Q: The target is a transposase from Cyanophyceae: MSEATLSISITELIPMLTAIAERNWEKFKEVEKQFVTKHGVEAWEEFFAFRLKPALDKDSDRWLLIQWCSQGIKSIKTVA

The starting binder is a nanobody: QVQLVESGGGMVQPGGSLRLSCAASGFISIYSYLSWVRRAPGKGPEWVSVISLLDGSTSYADSVEGRFTISRDNAKNTLYLQMNSLKPEDTALYYCARLPATSLPKPYDYWGQGTQVTVSS

Backbone model:
């Protein structure tokens, strides 16, 4: 757990909260990409679950989830 | 490796009910979401509902809110969609899909083959 323990600085949280507050999906995706490039996908999953999501009010949390579910479909190749 | 298999589709009259199942096998991270997505004839995919594997929270598209209920049986690793008050516009192929907690490389990374729901008078 030592080096695997994520110490999430406020400087990484703020840009994501800002994008969400502005309801700016494209900015959120760019900030997510920068985080994943720097720290990896597994770190992002833990950061999202335990730092970002708990910091959101209910309206912001719902907005983000709806963007993810709805906008992601537009770029998805159909399996069937 | 994740596999998703839908079942429970069929034909029903308007106002009727159906319950869809999605059997999941393989490892699915608790940070994931499981979602129902539908594709009506001649149309693109439409998101229907989602549930968080971490805390069980749910969300629905406006078109189905109040009529559909997503749920999960953790012991059986099975996702359900209870569909009540069905309308002809609910006719579609219904897919179960996984959303990892990231949009990278893509938002939906595993899909089932779908189960057909047909609502006709």
């Amino acid at each position: 757990m030592s080096e695997a323990t994520l110490s999430i600085s406020i400087t990484e949280l703020i840009p994501m909260l800002t994008a969400i507050a502005e309801r700016n999906w494209e900015k959120f995706k760019e900030v997510e990409k920068q985080f994943v490039t720097k720290h990896g996908v597994e770190a992002w999953e833990e950061f999202f679950a335990f730092r970002l999501k708990p910091a959101l009010d209910k309206d912001s949390d719902r907005w983000l989830l709806i963007q993810w579910c709805s906008q992601g479909i537009k770029s998805i190749k159909t399996v069937a | 490796q994740v596999q998703l298999v839908e079942s429970g589709g069929g034909m029903v009259q308007p106002g009727g009910s159906l319950r869809l199942s999605c059997a999941a096998s393989g490892f699915i991270s608790i940070y994931s979401y499981l979602s129902w997505v539908r594709r009506a004839p001649g149309k693109g995919p439409e998101w229907v509902s989602v549930i968080s594997l971490l805390d069980g929270s749910t969300s629905y598209a406006d078109s189905v809110e109040g009529r559909f209920t997503i749920s999960r049986d953790n012991a059986k690793n099975t996702l359900y969609l209870q569909m009540n008050s069905l309308k002809p516009e609910d006719t579609a192929l219904y897919y179960c899909a996984r959303l990892p907690a990231t949009s990278l490389p893509k938002p939906y990374d595993y899909w089932g083959q779908g189960t057909q729901v047909t609502v006709s008078s």

How does it sit?

A: Mostly against helices. Numbered sequentially, binder W47, V50, L99 and Y108 surround target C69, while the CDR3 loop hydrogen-bonds to target E32 and W44. All structures and effects here are computed, not measured. Each mutant builds on the best design so far, the template.

Q: Is P100Y+T102I+P107T bad news for binding?

A: No, the predicted news is neutral. Y100 gains a hydrogen bond to target E45, while I102 trades one to target E32 for packing, possibly an even exchange. The template stays.

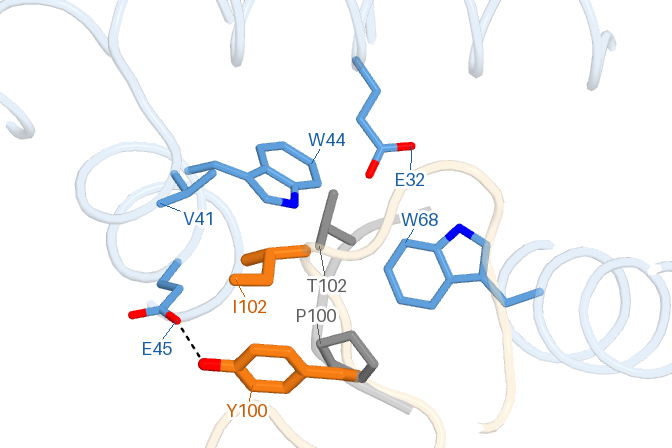
T102I and P100Y near target E32 and E45, with old side chains gray, new ones orange and target residues blue. The close-ups each come from a single predicted structure, whose polar contacts are dashed; the text counts only contacts that most of the models share.

Q: Does T102R bind more tightly than the template?

A: Yes, it is predicted to, and becomes the template. Arginine gives up the hydrogen bond to target E32 but lies against target V41 and W44 and forms a salt bridge with E45. Its length and charge plausibly suit this acid-edged patch.

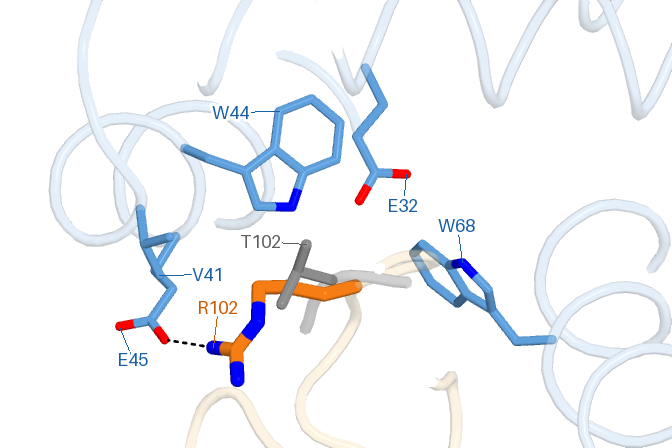
T102R beside target E32, V41, W44 and E45.

Q: Does Y31R+Y33F+A101V+S103G make the association less stable?

A: Yes, modelled stability falls. R31 pairs with target E46, but V101 loses the backbone bond to target W44, and G103 loses serine's bonds to target E32 and W68, which may matter more.

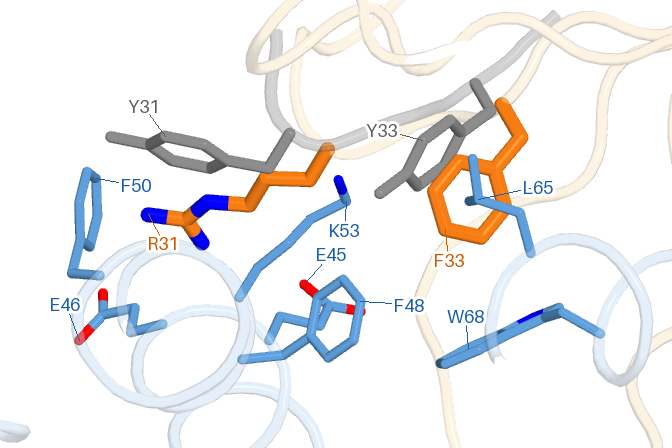
Y33F and Y31R near target E46, F48 and L65.

Q: Does Y33F+L104K+Y108T hurt binding?

A: Yes, predicted binding suffers badly, and the nanobody shifts. K104 lets go of target K33, and T108 of target C69, G72 and I73. Threonine seems too short to replace tyrosine there, though no substitution is isolated.

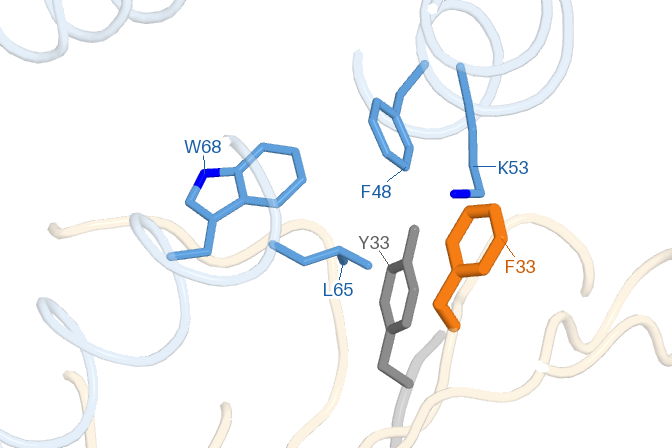
Y33F among target F48, K53 and L65.

Q: Is S57R+A101F+R102T a tighter binder?

A: No, it is computed to be about as tight. R57 gains a salt bridge to target D61, while T102 swaps the bridge to target E45 for a hydrogen bond to E32. These may cancel, and none is kept.

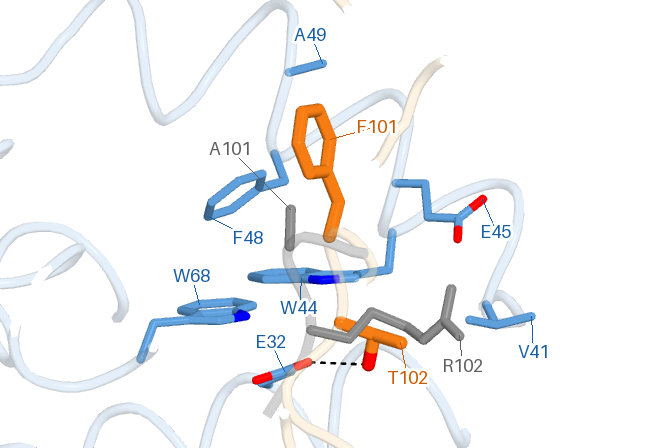
A101F and R102T near target E32, E45 and F48.

Q: Does L99I+A101W+R102W+P107I destabilize the complex?

A: Yes, it is predicted to be less stable. Both tryptophans find packing, but I99 only grazes target W68 and C69, and the salt bridge to target E45 disappears. Bulk apparently fails to compensate.

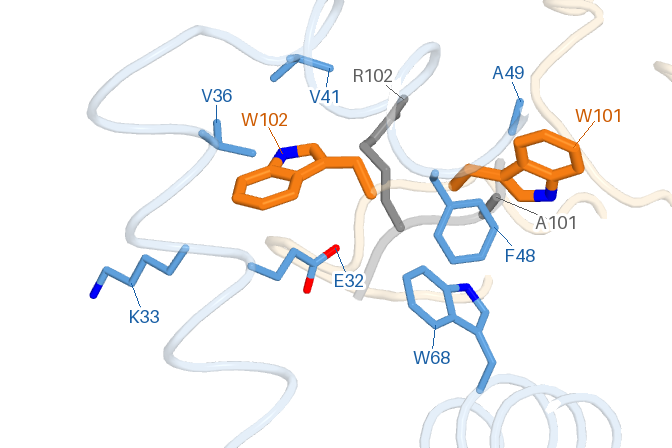
R102W and A101W near target V36, V41 and F48.

Q: Is L99G+A101Y+S103A+P107E bad news?

A: Yes, expected binding drops. G99 has no side chain to rest on target W68 and C69, A103 loses the bonds to target E32, and Y101 loses the one to target W44. Any of these could contribute.

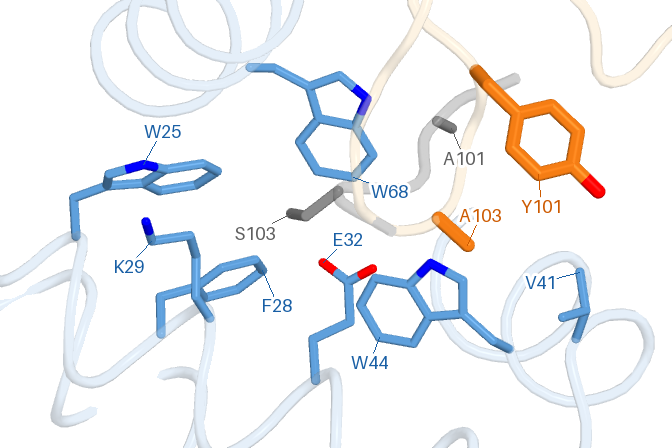
S103A and A101Y near target E32, W44 and W68.

Q: Does S57L+P100R+P107Q bind more tightly?

A: Yes, predicted binding tightens, and all three join the template. L57 leans on target D61 and R62, R100 forms a salt bridge with target E45, and Q107 hydrogen-bonds to target S75. Engaging the previously idle binder positions 57 and 100 may help, but the credit is shared.

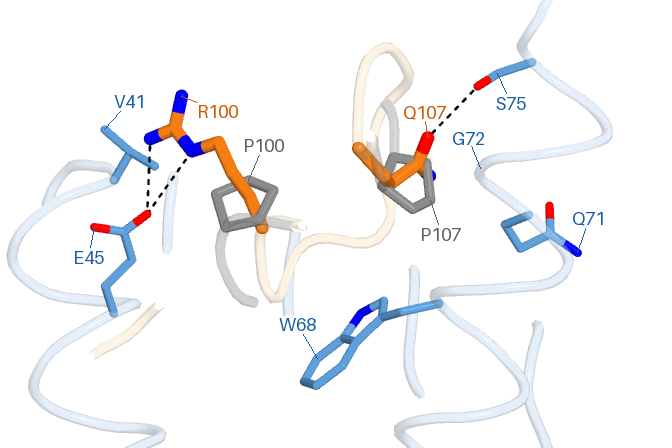
P107Q and P100R near target E45, G72 and S75.

Q: Does Y31F+R102V+P105G+Q107P loosen the association?

A: No, computed stability is about the same, so the template stays. F31 keeps tyrosine's contacts with target E45, E46, A49 and F50. P107 loses the bond to target S75, perhaps offset by new packing elsewhere.

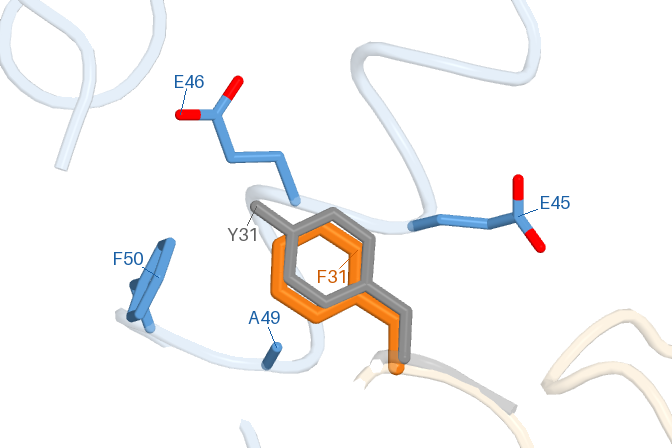
Y31F against target E45, E46, A49 and F50.

Q: Does binding suffer with Y31F+R102T+P105G?

A: No, the prediction is neutral, and nothing carries forward. T102 adds a hydrogen bond to target E32, but binder S103 and Y108 lose theirs to target W68 and C69, respectively. G105 gives up only a glancing contact.

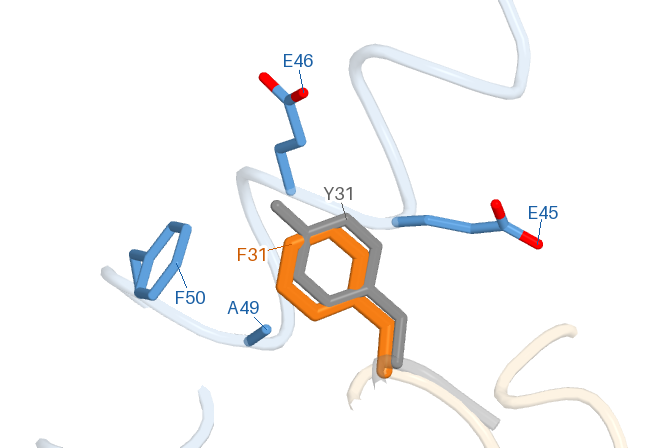
Y31F beside target A49 and F50.

Q: Does Y33V+S52W+L57Q+S103R hold the target more tightly?

A: No, far less tightly in the model, and the nanobody repositions. W52 reaches target F48 and K53, but R103 abandons serine's bonds to target E32 and W68 for contact with V41. Arginine may be too large for that niche.

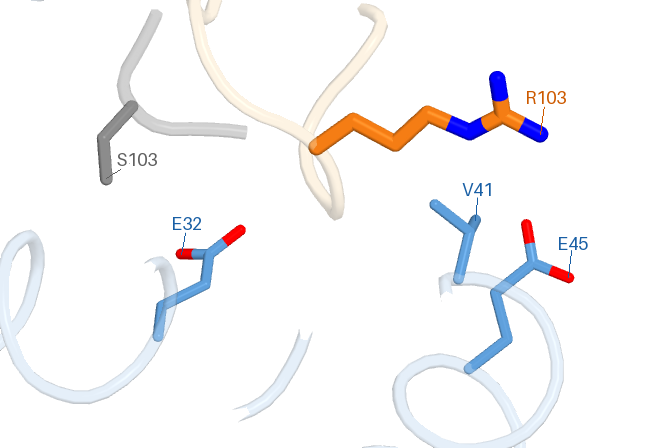
S103R near target E32, V41 and E45, with the old binder laid onto the new pose.

Q: Does Y31F+R102T+K106G make the complex less stable?

A: No, predicted stability holds about level, leaving the template unchanged. T102 gains a bond to target E32 as binder S103 loses one to target W68. The removed lysine only brushes target S75, so it probably contributes little.

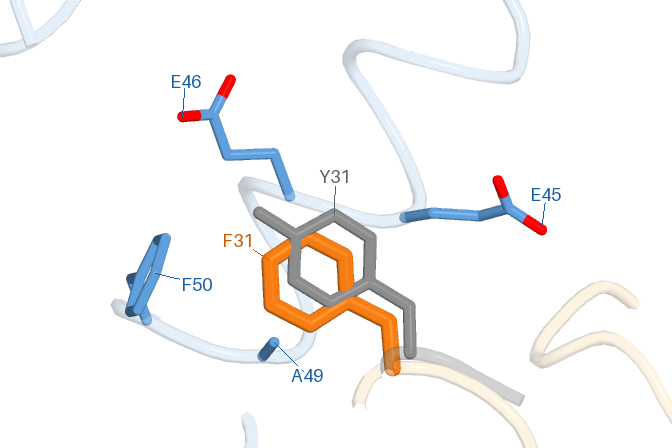
Y31F near target E46, A49 and F50.

Q: Is V50W+L57Y+S59M+R102N bad for binding?

A: Yes, predicted binding falls sharply. Y57 loses leucine's hold on target D61 and R62, and binder L54 and D55 leave target K53. W50 still meets target L65 and C69, but the larger residues may push the CDR2 loop away.

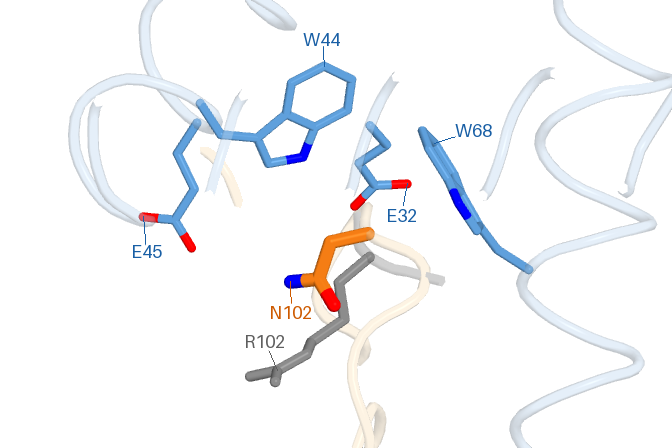
R102N near target E32, W44 and W68.

Q: Does A101F alone tighten binding?

A: No, modelled binding weakens. Phenylalanine keeps alanine's contacts and adds target A49, yet binder R102 loses its backbone bond to target W68, and framework contacts with target I73 and I76 slip. The ring may disturb the surrounding fit.

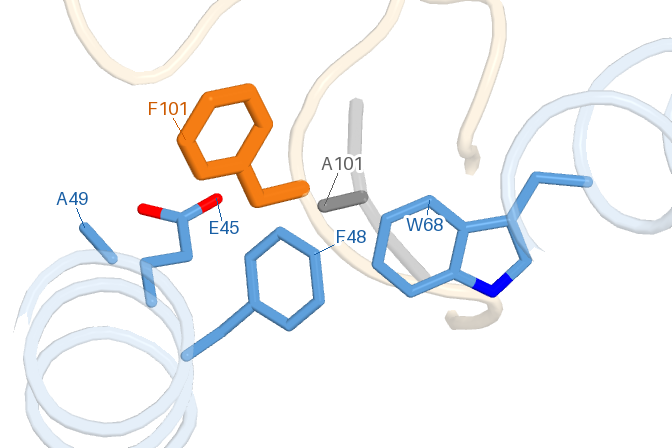
A101F among target F48, A49 and W68.

Q: Does I30R+R102T+P105G+K106G make the association less stable?

A: No, it is predicted to become more stable, and this is the new template. T102 bonds to target E32 while keeping its backbone bond to W68, and binder L104 settles against target E32 and K33. The glycines may relax the loop, while R30 only skims target F50. Similar mutants are neutral, so contacts don't fully explain the gain.

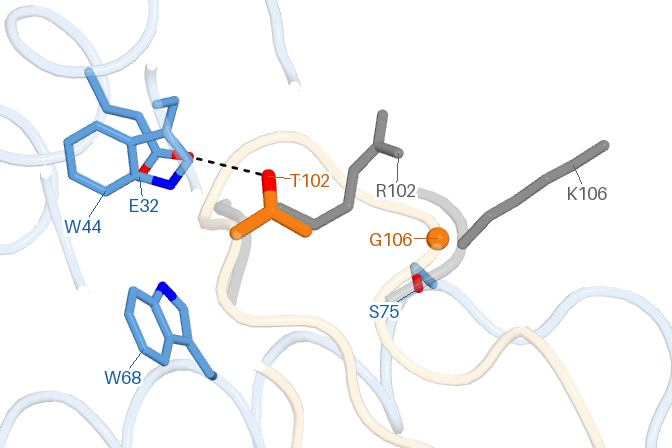
R102T and K106G near target E32, W68 and S75.

Q: Is Y108W bad news?

A: Yes, computed binding suffers. Tryptophan still touches target C69 and I73, but loses target G72 and the hydrogen bond to the C69 backbone. Tyrosine's hydroxyl and smaller ring seem to fit better.

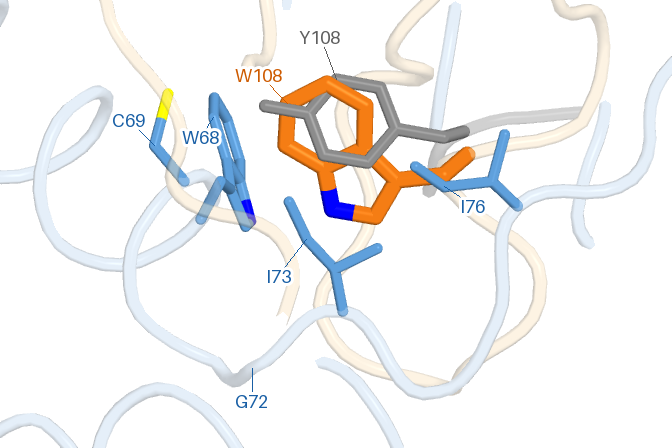
Y108W beside target C69, G72 and I73.

Q: Does V50I+T58S+L99F bind more tightly?

A: No, less tightly by prediction. All three keep their partners, so direct contacts don't explain it. Binder Y33 and T102 lose contacts with target W68, suggesting that added bulk displaces neighbours.

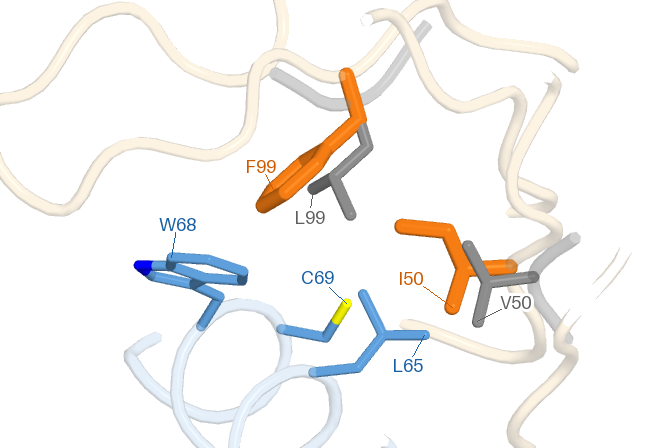
L99F and V50I against target L65, W68 and C69.

Q: Does V50E destabilize the association?

A: Yes, predicted stability drops steeply. Glutamate still lies against target L65 and C69, probably burying an unpaired charge on a nonpolar surface. Binder S103 and Y108 also lose hydrogen bonds to target W68 and C69.

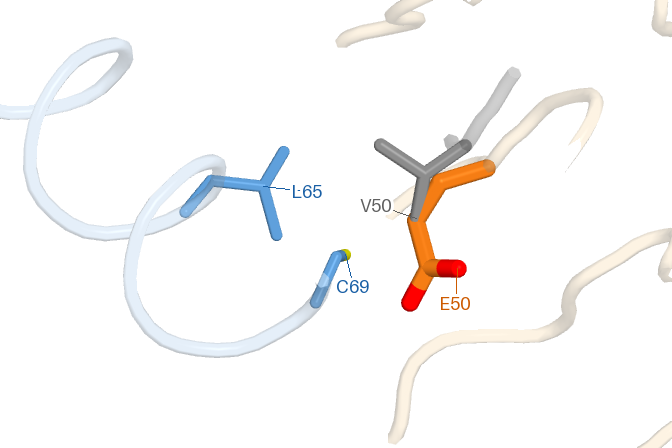
V50E against target L65 and C69.

Q: Does Y31F+L99I+R100L+A101F harm binding?

A: Yes, expected binding is far weaker. L100 cannot keep the salt bridge to target E45, F101 loses the backbone bond to target W44, and I99 leaves target W68. Together these probably unseat CDR3.

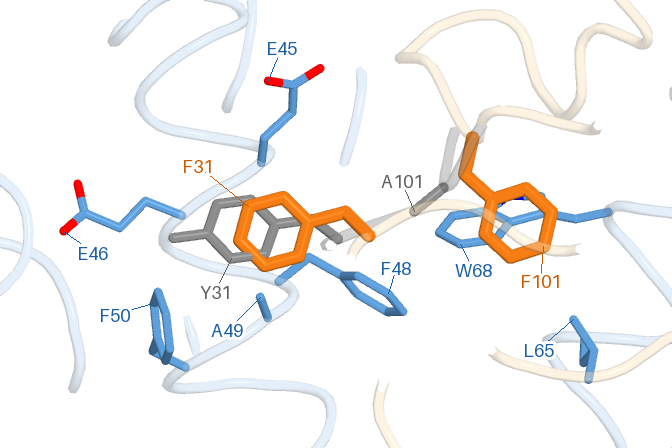
A101F and Y31F near target A49, F50, L65 and W68.

Q: Which design comes out best?

A: The one carrying I30R+S57L+P100R+P105G+K106G+P107Q, with binder position 102 back at threonine. Its interface is confidently modelled, and its predicted binding is far better than the start's.

Its sequence is: QVQLVESGGGMVQPGGSLRLSCAASGFISRYSYLSWVRRAPGKGPEWVSVISLLDGLTSYADSVEGRFTISRDNAKNTLYLQMNSLKPEDTALYYCARLRATSLGGQYDYWGQGTQVTVSS

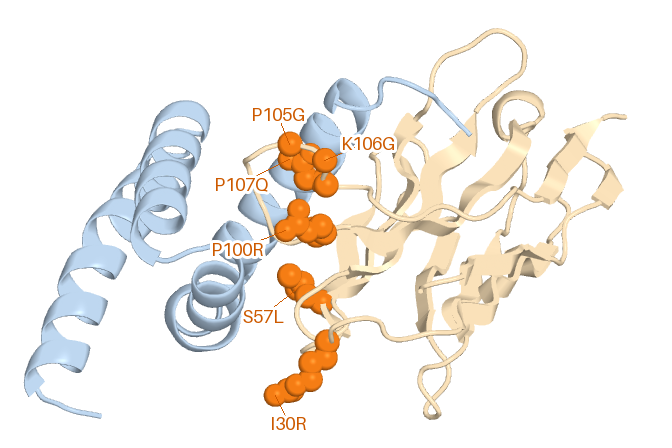
The final complex, target pale blue and binder pale orange, with side chains that differ from the start as orange spheres.

Q: What does this target want from a binder?

A: The predictions favor moderately sized nonpolar residues, binder V50 and L99, against the target helix bearing L65, W68 and C69, with binder Y108 bonding to its backbone and the framework covering target I73 and I76. In CDR3 they favor a small A101 by target W44 and the hydroxyl of S103 by target E32 and W68.

Binder L57, R100 and Q107 are favored as a group, adding packing, a salt bridge and a hydrogen bond. Binder position 102 tolerates several side chains, and 31 appears to accept either tyrosine or phenylalanine. The clearest things to avoid in the binder are a negative charge at 50, phenylalanine at 101 and tryptophan at 108. Replacing L99 or S103 also looks risky, though that evidence comes only from combined substitutions.